Substitutions in a minibinder against AP complex subunit sigma

The target is AP complex subunit sigma, the small subunit of a eukaryotic adaptor complex that sorts cargo into transport vesicles.

Target sequence: MGIKFLLLVSRQGKIRLTKWFTSDWGIKEKTKIVRDVSQMVLARKAKMCNVLEFKDFKVVYRRYASLFFVVGTDVNENELLTLEVIHRYVEILDKWFMNVCELDIIFNFQQAYTIIGKLIAYNRMFQF

Starting binder, 63 residues: PSPTDIFKAQNTKIVDQVNGAEERLRVSGGGTYTEAEFQADDQRLKREFERNKAFDLAALAAQ

This is the structural model for those sequences.
């Protein structure tokens, strides 16, 4: 799985979680990516495709209630598999927090970090 | 029913207070609103959320 990062963004533009799975970028570049990607995703209409191209990588996202789940991937990565990873993450969060909502993530962001890290590691193990 | 309905709507009042406390800390820059005061407010809001959620889950279980 060629996932580079995961970003959780509220409708108001608040960053609730950022997880990097690559060492391609320095701190200044990471800050710019987070700002630019979140702004682009939030500006998109509900009817628009859940995929957009951004410089050297692809952005796949999905909205769940008040949060946008945003994933940066290699340009050659399968978008549908990426959307399934996002959905699986949401299902796991819901099982853990019972009736998961944005506030569960806000107040327990370390657990949300741990879960996505384990999910991505698991997916890499089964993608020979 | 859509898979996108898994994530539940939440109490926007608590969300607004968290966002406000974060902004207050940012604007203060270590001035009149300290990290310790932010942590105290965050914990108070967390406990309020947890009480509300426990009540809501108990109400669902009774249905």
């Amino acid at each position: 799985m060629g996932i580079k990062f995961l970003l959780l963004v509220s409708r108001q533009g608040k960053i609730r979680l950022t997880k990097w799975f690559t060492s391609d970028w320095g701190i200044k570049e990471k800050t710019k990516i987070v700002r630019d990607v979140s702004q682009m995703v939030l500006a998109r209409k509900a009817k628009m495709c859940n995929v957009l191209e951004f410089k050297d990588f692809k952005v796949v996202y999905r909205r769940y209630a008040s949060l946008f789940f945003v994933v940066g991937t290699d340009v050659n990565e399968n978008e549908l598999l990426t959307l399934e990873v996002i959905h699986r993450y949401v299902e796991i969060l819901d099982k853990w927090f019972m009736n998961v909502c944005e506030l569960d993530i806000i107040f327990n962001f370390q657990q949300a970090y741990t879960i996505i890290g384990k999910l991505i590691a698991y997916n890499r193990m089964f993608q020979f | 029913p859509s898979p996108t309905d898994i994530f539940k709507a939440q109490n926007t009042k608590i969300v607004d207070q968290v966002n406000g406390a974060e902004e207050r800390l940012r604007v203060s820059g270590g001035g009149t609103y300290t990290e310790a005061e932010f942590q105290a407010d965050d914990q108070r809001l967390k406990r309020e959320f947890e009480r509300n959620k426990a009540f809501d889950l108990a109400a669902l279980a009774a249905q």

The site centers on target residues 97 to 108. Here helices present the hydrophobic L103 and F107 and the acidic E102 and D104, while M98 through C101 form a loop. The target's basic K14 and R16 lie nearby. The binder meets this surface with two helices.

All structures and binding effects described here are computed predictions, and none comes from a laboratory measurement. Each mutant is compared with the working design, the best sequence up to that point, which is initially the starting binder. Substitutions are always in the binder.

Problem. In the second helix, K46 rests against target F107. What follows from K to R at position 46?

Solution. The substitution is predicted to be neutral and is not kept. R46 still lies against F107 and adds a hydrogen bond to its backbone, but contacts elsewhere disappear, including binder L45 with F107. Arginine probably serves because it is also long and positively charged.

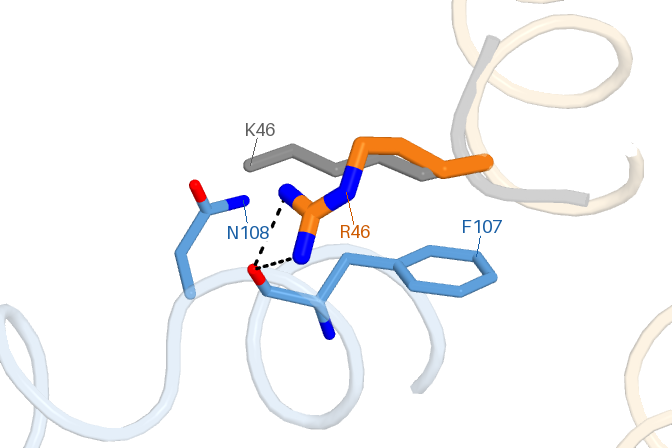
K to R at position 46, with the old side chain in gray, the new one in orange, and target F107 and N108 in blue. Each close-up shows one of several predicted models, with close polar atoms joined by dashes; only those that persist from model to model count as bonds in the text.

Problem. Consider K to M at position 46. Can an uncharged chain of similar length replace lysine against target F107?

Solution. This mutant is far inferior by the score, so K46 stays. The binder cannot be placed reliably on the target. Methionine could supply hydrophobic contact, which suggests that the charged tip of lysine also matters.

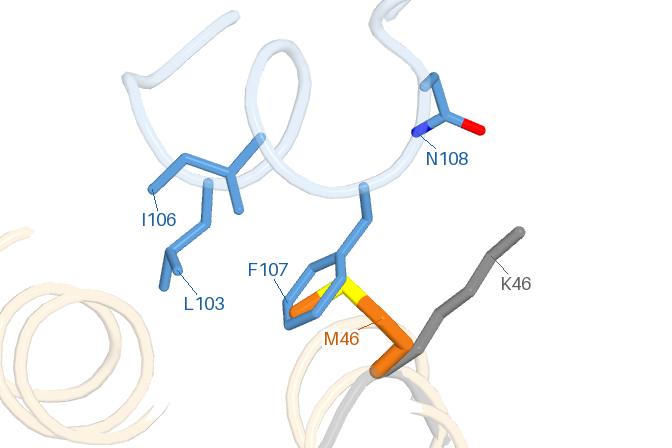
K to M at position 46, overlaid on the working design's pose, with target L103, I106, F107 and N108.

Problem. I14, in the first helix, touches target L103 and F107. How does I to D at position 14 fare?

Solution. It is predicted to be strongly deleterious and is discarded. No dependable arrangement of the complex emerges. A likely cause is the cost of stripping water from a carboxylate to set it against two nonpolar side chains.

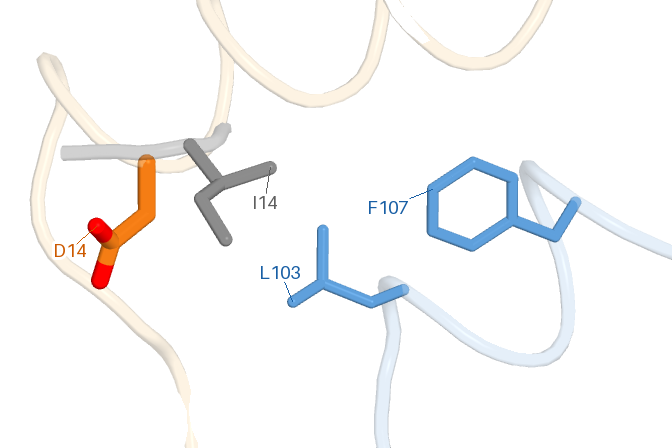
I to D at position 14, with target L103 and F107.

Problem. From the second helix, F49 contacts target C101, L103, D104 and F107. What is the effect of F to V at position 49?

Solution. By the score, the mutant is far inferior, and F49 remains. Its placement is uncertain. Valine is hydrophobic but probably too short to span the surface that the ring covers.

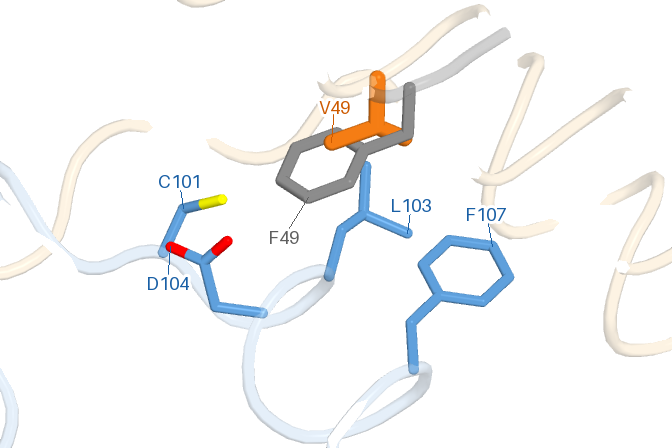
F to V at position 49, with target C101, L103, D104 and F107.

Problem. I to V at position 14 takes one carbon from the side chain facing target L103 and F107. Does that matter?

Solution. The change is predicted to be deleterious, so I14 stays. V14 reaches both residues, although binder T4 and F7 lose touch with target Y64 and L93, respectively. The smaller side chain may fill the space less snugly.

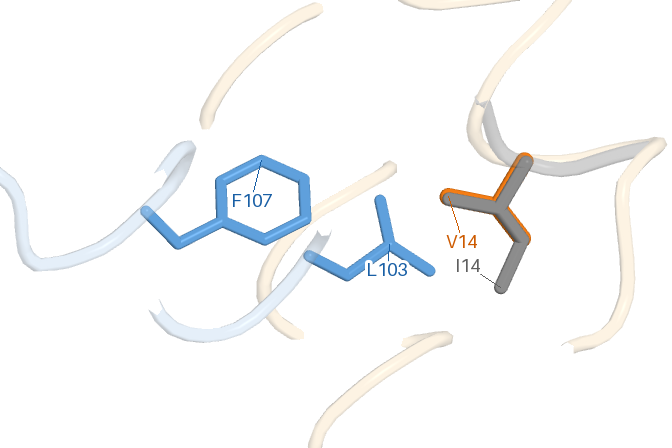
I to V at position 14, beside target L103 and F107.

Problem. F to N at position 49 exchanges the ring lying on target C101, L103, D104 and F107 for an amide. What happens?

Solution. A strongly deleterious effect is predicted, and the mutant is dropped. There is no trustworthy pose to inspect, but a small polar group would plausibly leave L103 and F107 poorly covered.

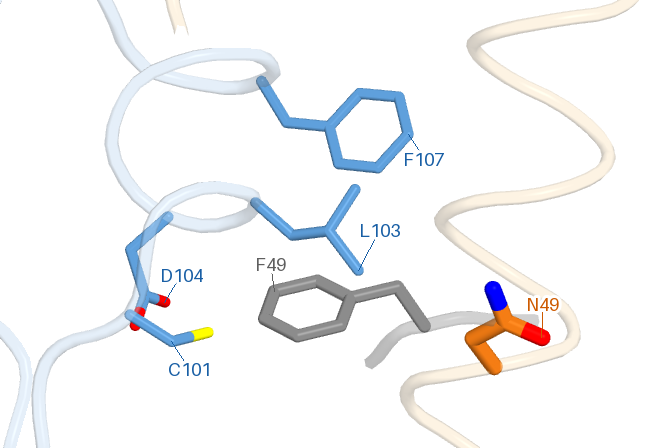
F to N at position 49, overlaid on the working design's pose, with target C101, L103, D104 and F107.

Problem. N11, in the first helix, only grazes target L103. What comes of N to L at position 11?

Solution. The mutant is far inferior by the score and is set aside. Its position on the target is unresolved, and the faint original contact does not explain so large an effect. The position may prefer a polar residue.

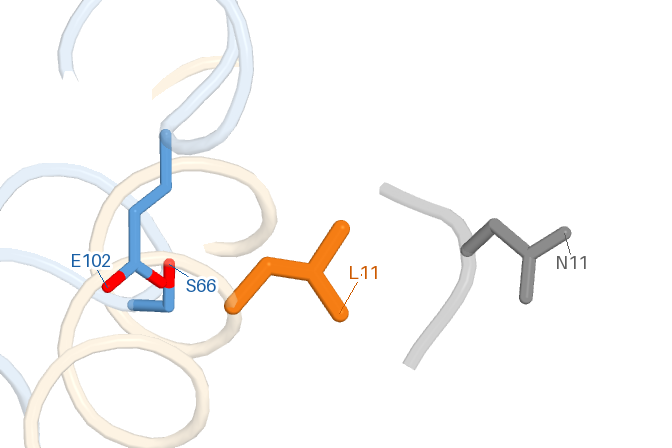
N to L at position 11, overlaid on the working design's pose, with target S66 and E102.

Problem. K to T at position 46 puts a short polar side chain where lysine meets target F107. How does it compare?

Solution. Threonine is predicted to be strongly deleterious, and lysine is retained. No convincing complex is obtained. Threonine lacks both the reach and the positive charge shared by lysine and arginine, and both losses may contribute.

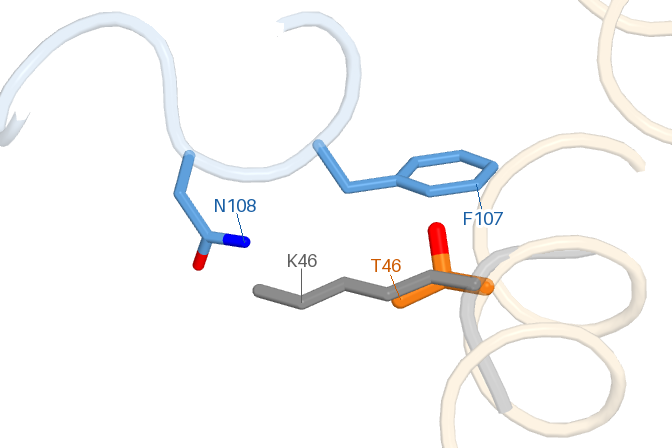
K to T at position 46, overlaid on the working design's pose, with target F107 and N108.

Problem. D42, in the second helix, makes marginal contact with target F107. What does D to M at position 42 do?

Solution. It is predicted to be beneficial, and this mutant becomes the working design. M42 settles against F107, joining binder I14, V18, L45, K46 and F49 around that ring. A flexible nonpolar chain presumably suits an aromatic neighbor better than a short charged one does.

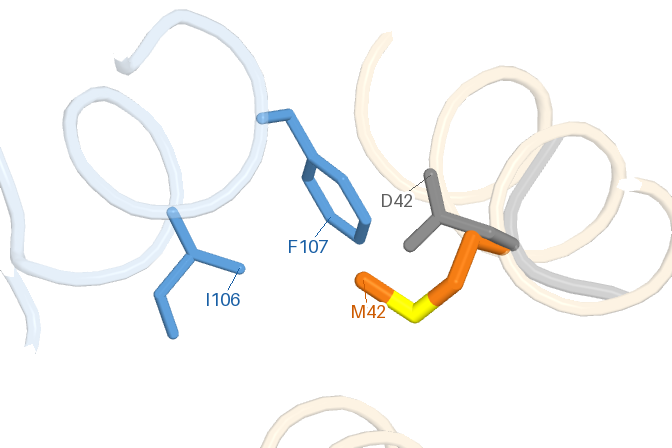
D to M at position 42, with target I106 and F107.

Problem. V15, in the first helix, leans on target L103. What is expected of V to D at position 15?

Solution. The result is inferior by the score, so V15 stays. D15 scarcely reaches L103, and binder K8 and Q10 lose their hydrogen bonds to the backbone of target V100 and E102, respectively. Removing a hydrophobic support may loosen the seating of the helix.

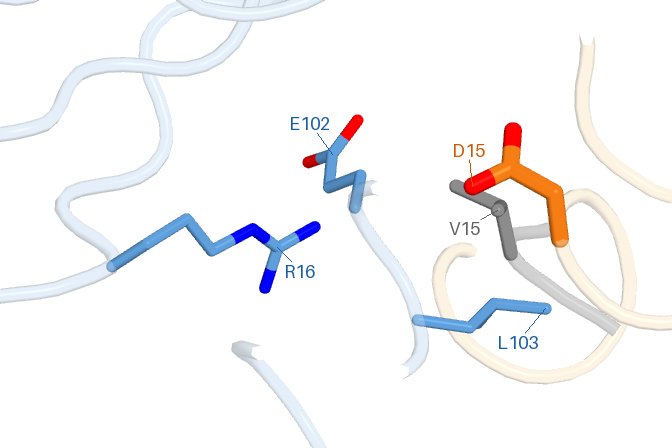
V to D at position 15, with target R16, E102 and L103.

Problem. N to E at position 11 adds a negative charge where asparagine brushes target L103. What is the outcome?

Solution. The prediction is neutral, and the working design keeps N11. E11 has no consistent partner on the target. It probably faces water, which would fit the tolerance of glutamate where leucine fares badly.

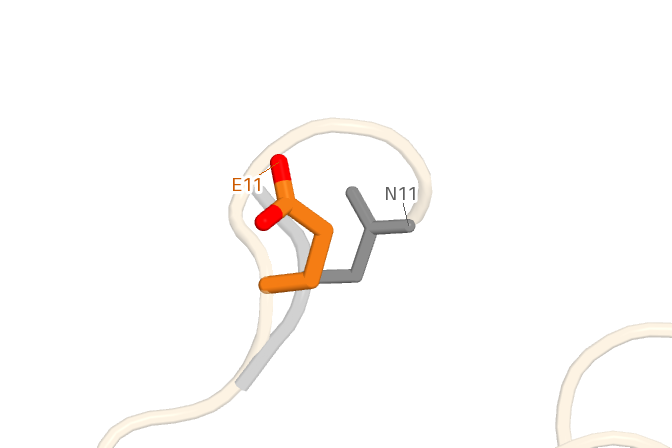
N to E at position 11, with no target residue near enough to be drawn.

Problem. F49 lies against the acidic target D104 as well as C101, L103 and F107. How does F to K at position 49 perform?

Solution. It is predicted to be strongly deleterious and is not adopted. K49 forms a salt bridge with D104 and touches L103 and F107, but no longer C101. Binder K53 also loses its hydrogen bond to target N99, and binder L57 parts from target M98. The new charge pair apparently cannot make up for the ring.

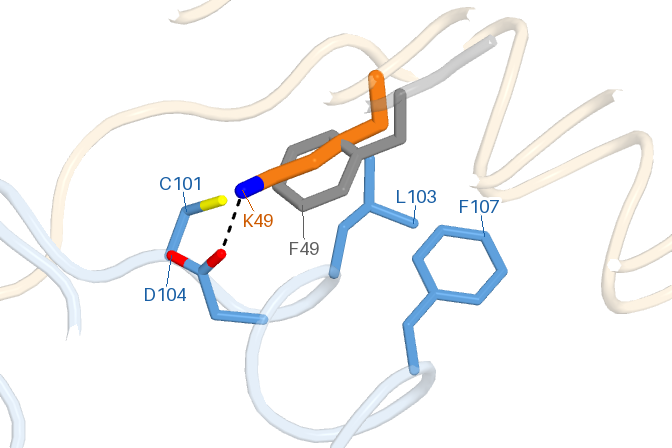
F to K at position 49, with target C101, L103, D104 and F107.

Problem. K53, in the second helix, donates hydrogen bonds to the backbone of target F97, M98 and N99 and forms a salt bridge with D104. What results from K to Y at position 53?

Solution. This mutant is far inferior by the score, so K53 is retained. The prediction yields no reliable binding geometry. Tyrosine's single neutral hydroxyl is unlikely to replace an ammonium group that serves backbone carbonyls and a carboxylate together.

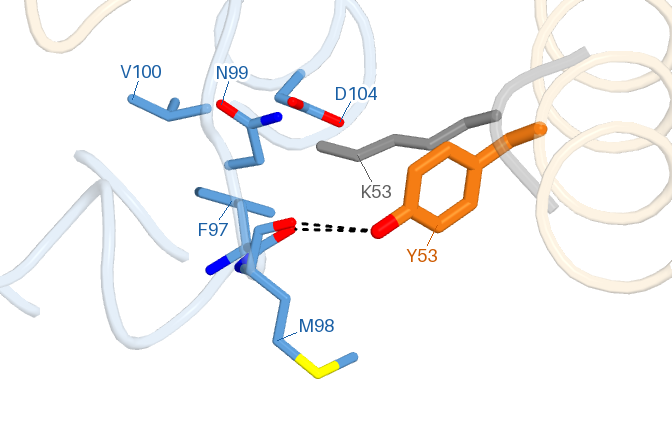
K to Y at position 53, with target F97, M98, N99, V100 and D104.

Problem. K to V at position 53 puts a compact nonpolar residue in place of the lysine bonded to that target backbone and D104. How does it fare?

Solution. Valine is predicted to be strongly deleterious and is rejected. V53 makes no lasting contact with the target, and binder L57 leaves target M98. Binder K8 gains contacts with target N99 and C101, but these seem insufficient to offset the missing polar network.

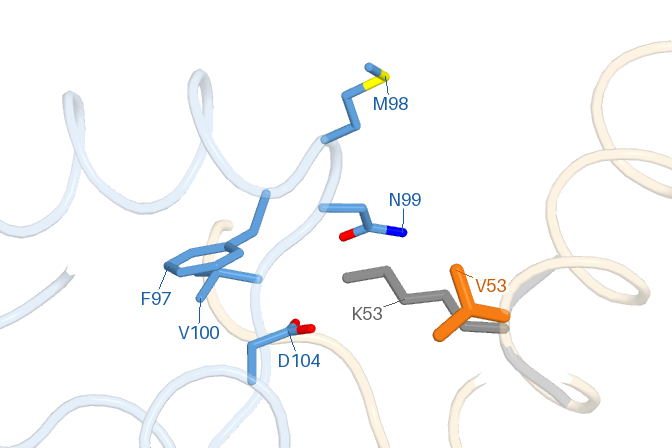
K to V at position 53, with target F97, M98, N99, V100 and D104.

Problem. D56, in the second helix, has no persistent contact with the target. What follows from D to Y at position 56?

Solution. The mutant is far superior by the score and becomes the working design, with M42 retained. Y56 only skims target N99, but the binder shifts. Its N11 now rests on target L103, while its I6 leaves target V90 and D94 and its F7 leaves target Y64. The tyrosine's light contact does not explain the gain, which may come from the new seating or the removal of a negative charge.

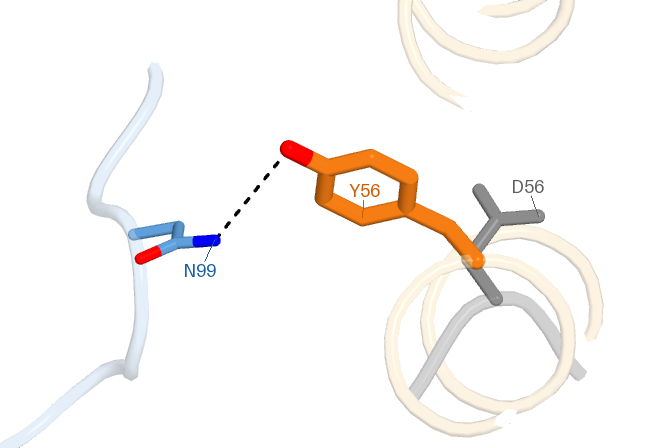
D to Y at position 56, with target N99.

Problem. In the shifted pose, F49 still meets target C101, L103, D104 and F107. What does F to I at position 49 bring?

Solution. The substitution is predicted to be strongly deleterious and is not kept. I49 touches only L103 and F107. Binder I14 and L45 lose target F107, and binder F7 loses target C101. A branched aliphatic chain seems a poor match for this space, despite being hydrophobic.

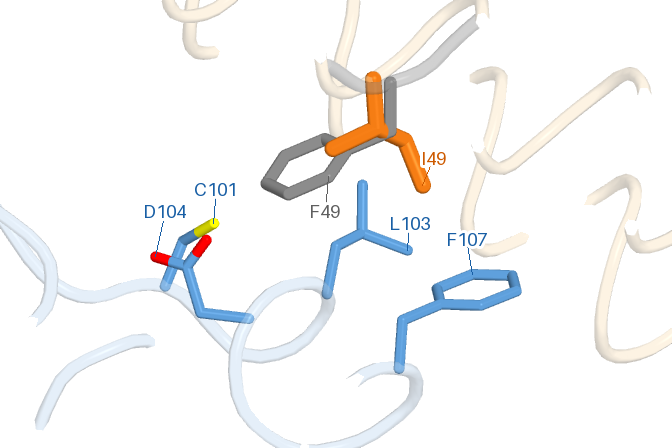
F to I at position 49, with target C101, L103, D104 and F107.

Problem. F to H at position 49 replaces the phenyl group on target C101, L103, D104 and F107 with a smaller, polar ring. What is the effect?

Solution. Histidine is predicted to be neutral, leaving the working design unchanged. H49 gives up C101 but lies against L103 and F107 and hydrogen bonds to D104. Set beside valine, asparagine, lysine and isoleucine, this suggests that a flat aromatic ring matters more here than hydrophobicity alone.

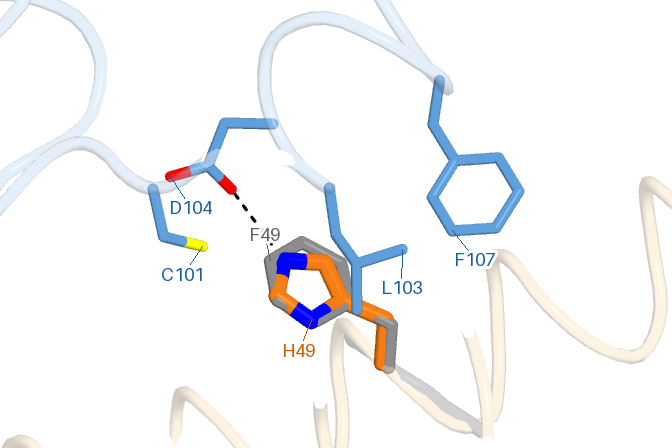
F to H at position 49, with target C101, L103, D104 and F107.

The best design overall combines D to M at position 42 with D to Y at position 56. It is far superior to the starting binder by the score, and its interface is predicted with confidence.

Final sequence: PSPTDIFKAQNTKIVDQVNGAEERLRVSGGGTYTEAEFQADMQRLKREFERNKAFYLAALAAQ

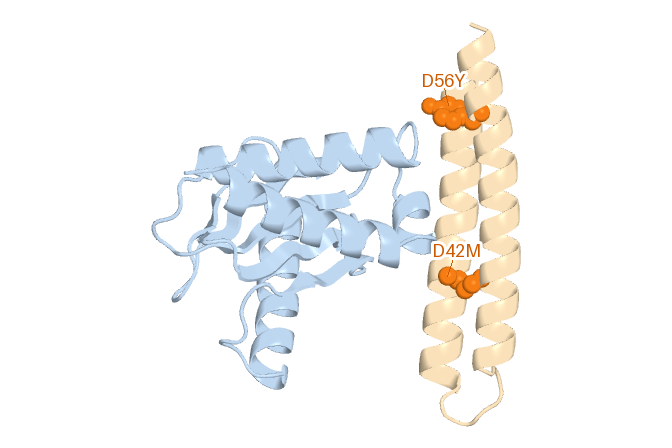
The final complex, with the target in pale blue, the binder in pale orange, and the side chains that differ from the start as orange spheres.

For this target, the predictions favor a binder that covers L103 and F107 closely. That means an aromatic ring at binder position 49, isoleucine over valine at 14, and nonpolar residues such as valine at 15 and methionine at 42. They also favor a long, positive side chain at 46 and lysine at 53, which engages the target's backbone from F97 to N99 along with D104. Tyrosine is much preferred to aspartate at 56, for uncertain reasons. Binder N19 and E22 meet target K14 and R16, although no mutant tests their contribution.

The predictions argue against aspartate facing the hydrophobic patch from binder positions 14, 15 or 42, nonaromatic residues at 49, uncharged replacements at 46 or 53, and leucine at 11, where the polar asparagine and glutamate both serve.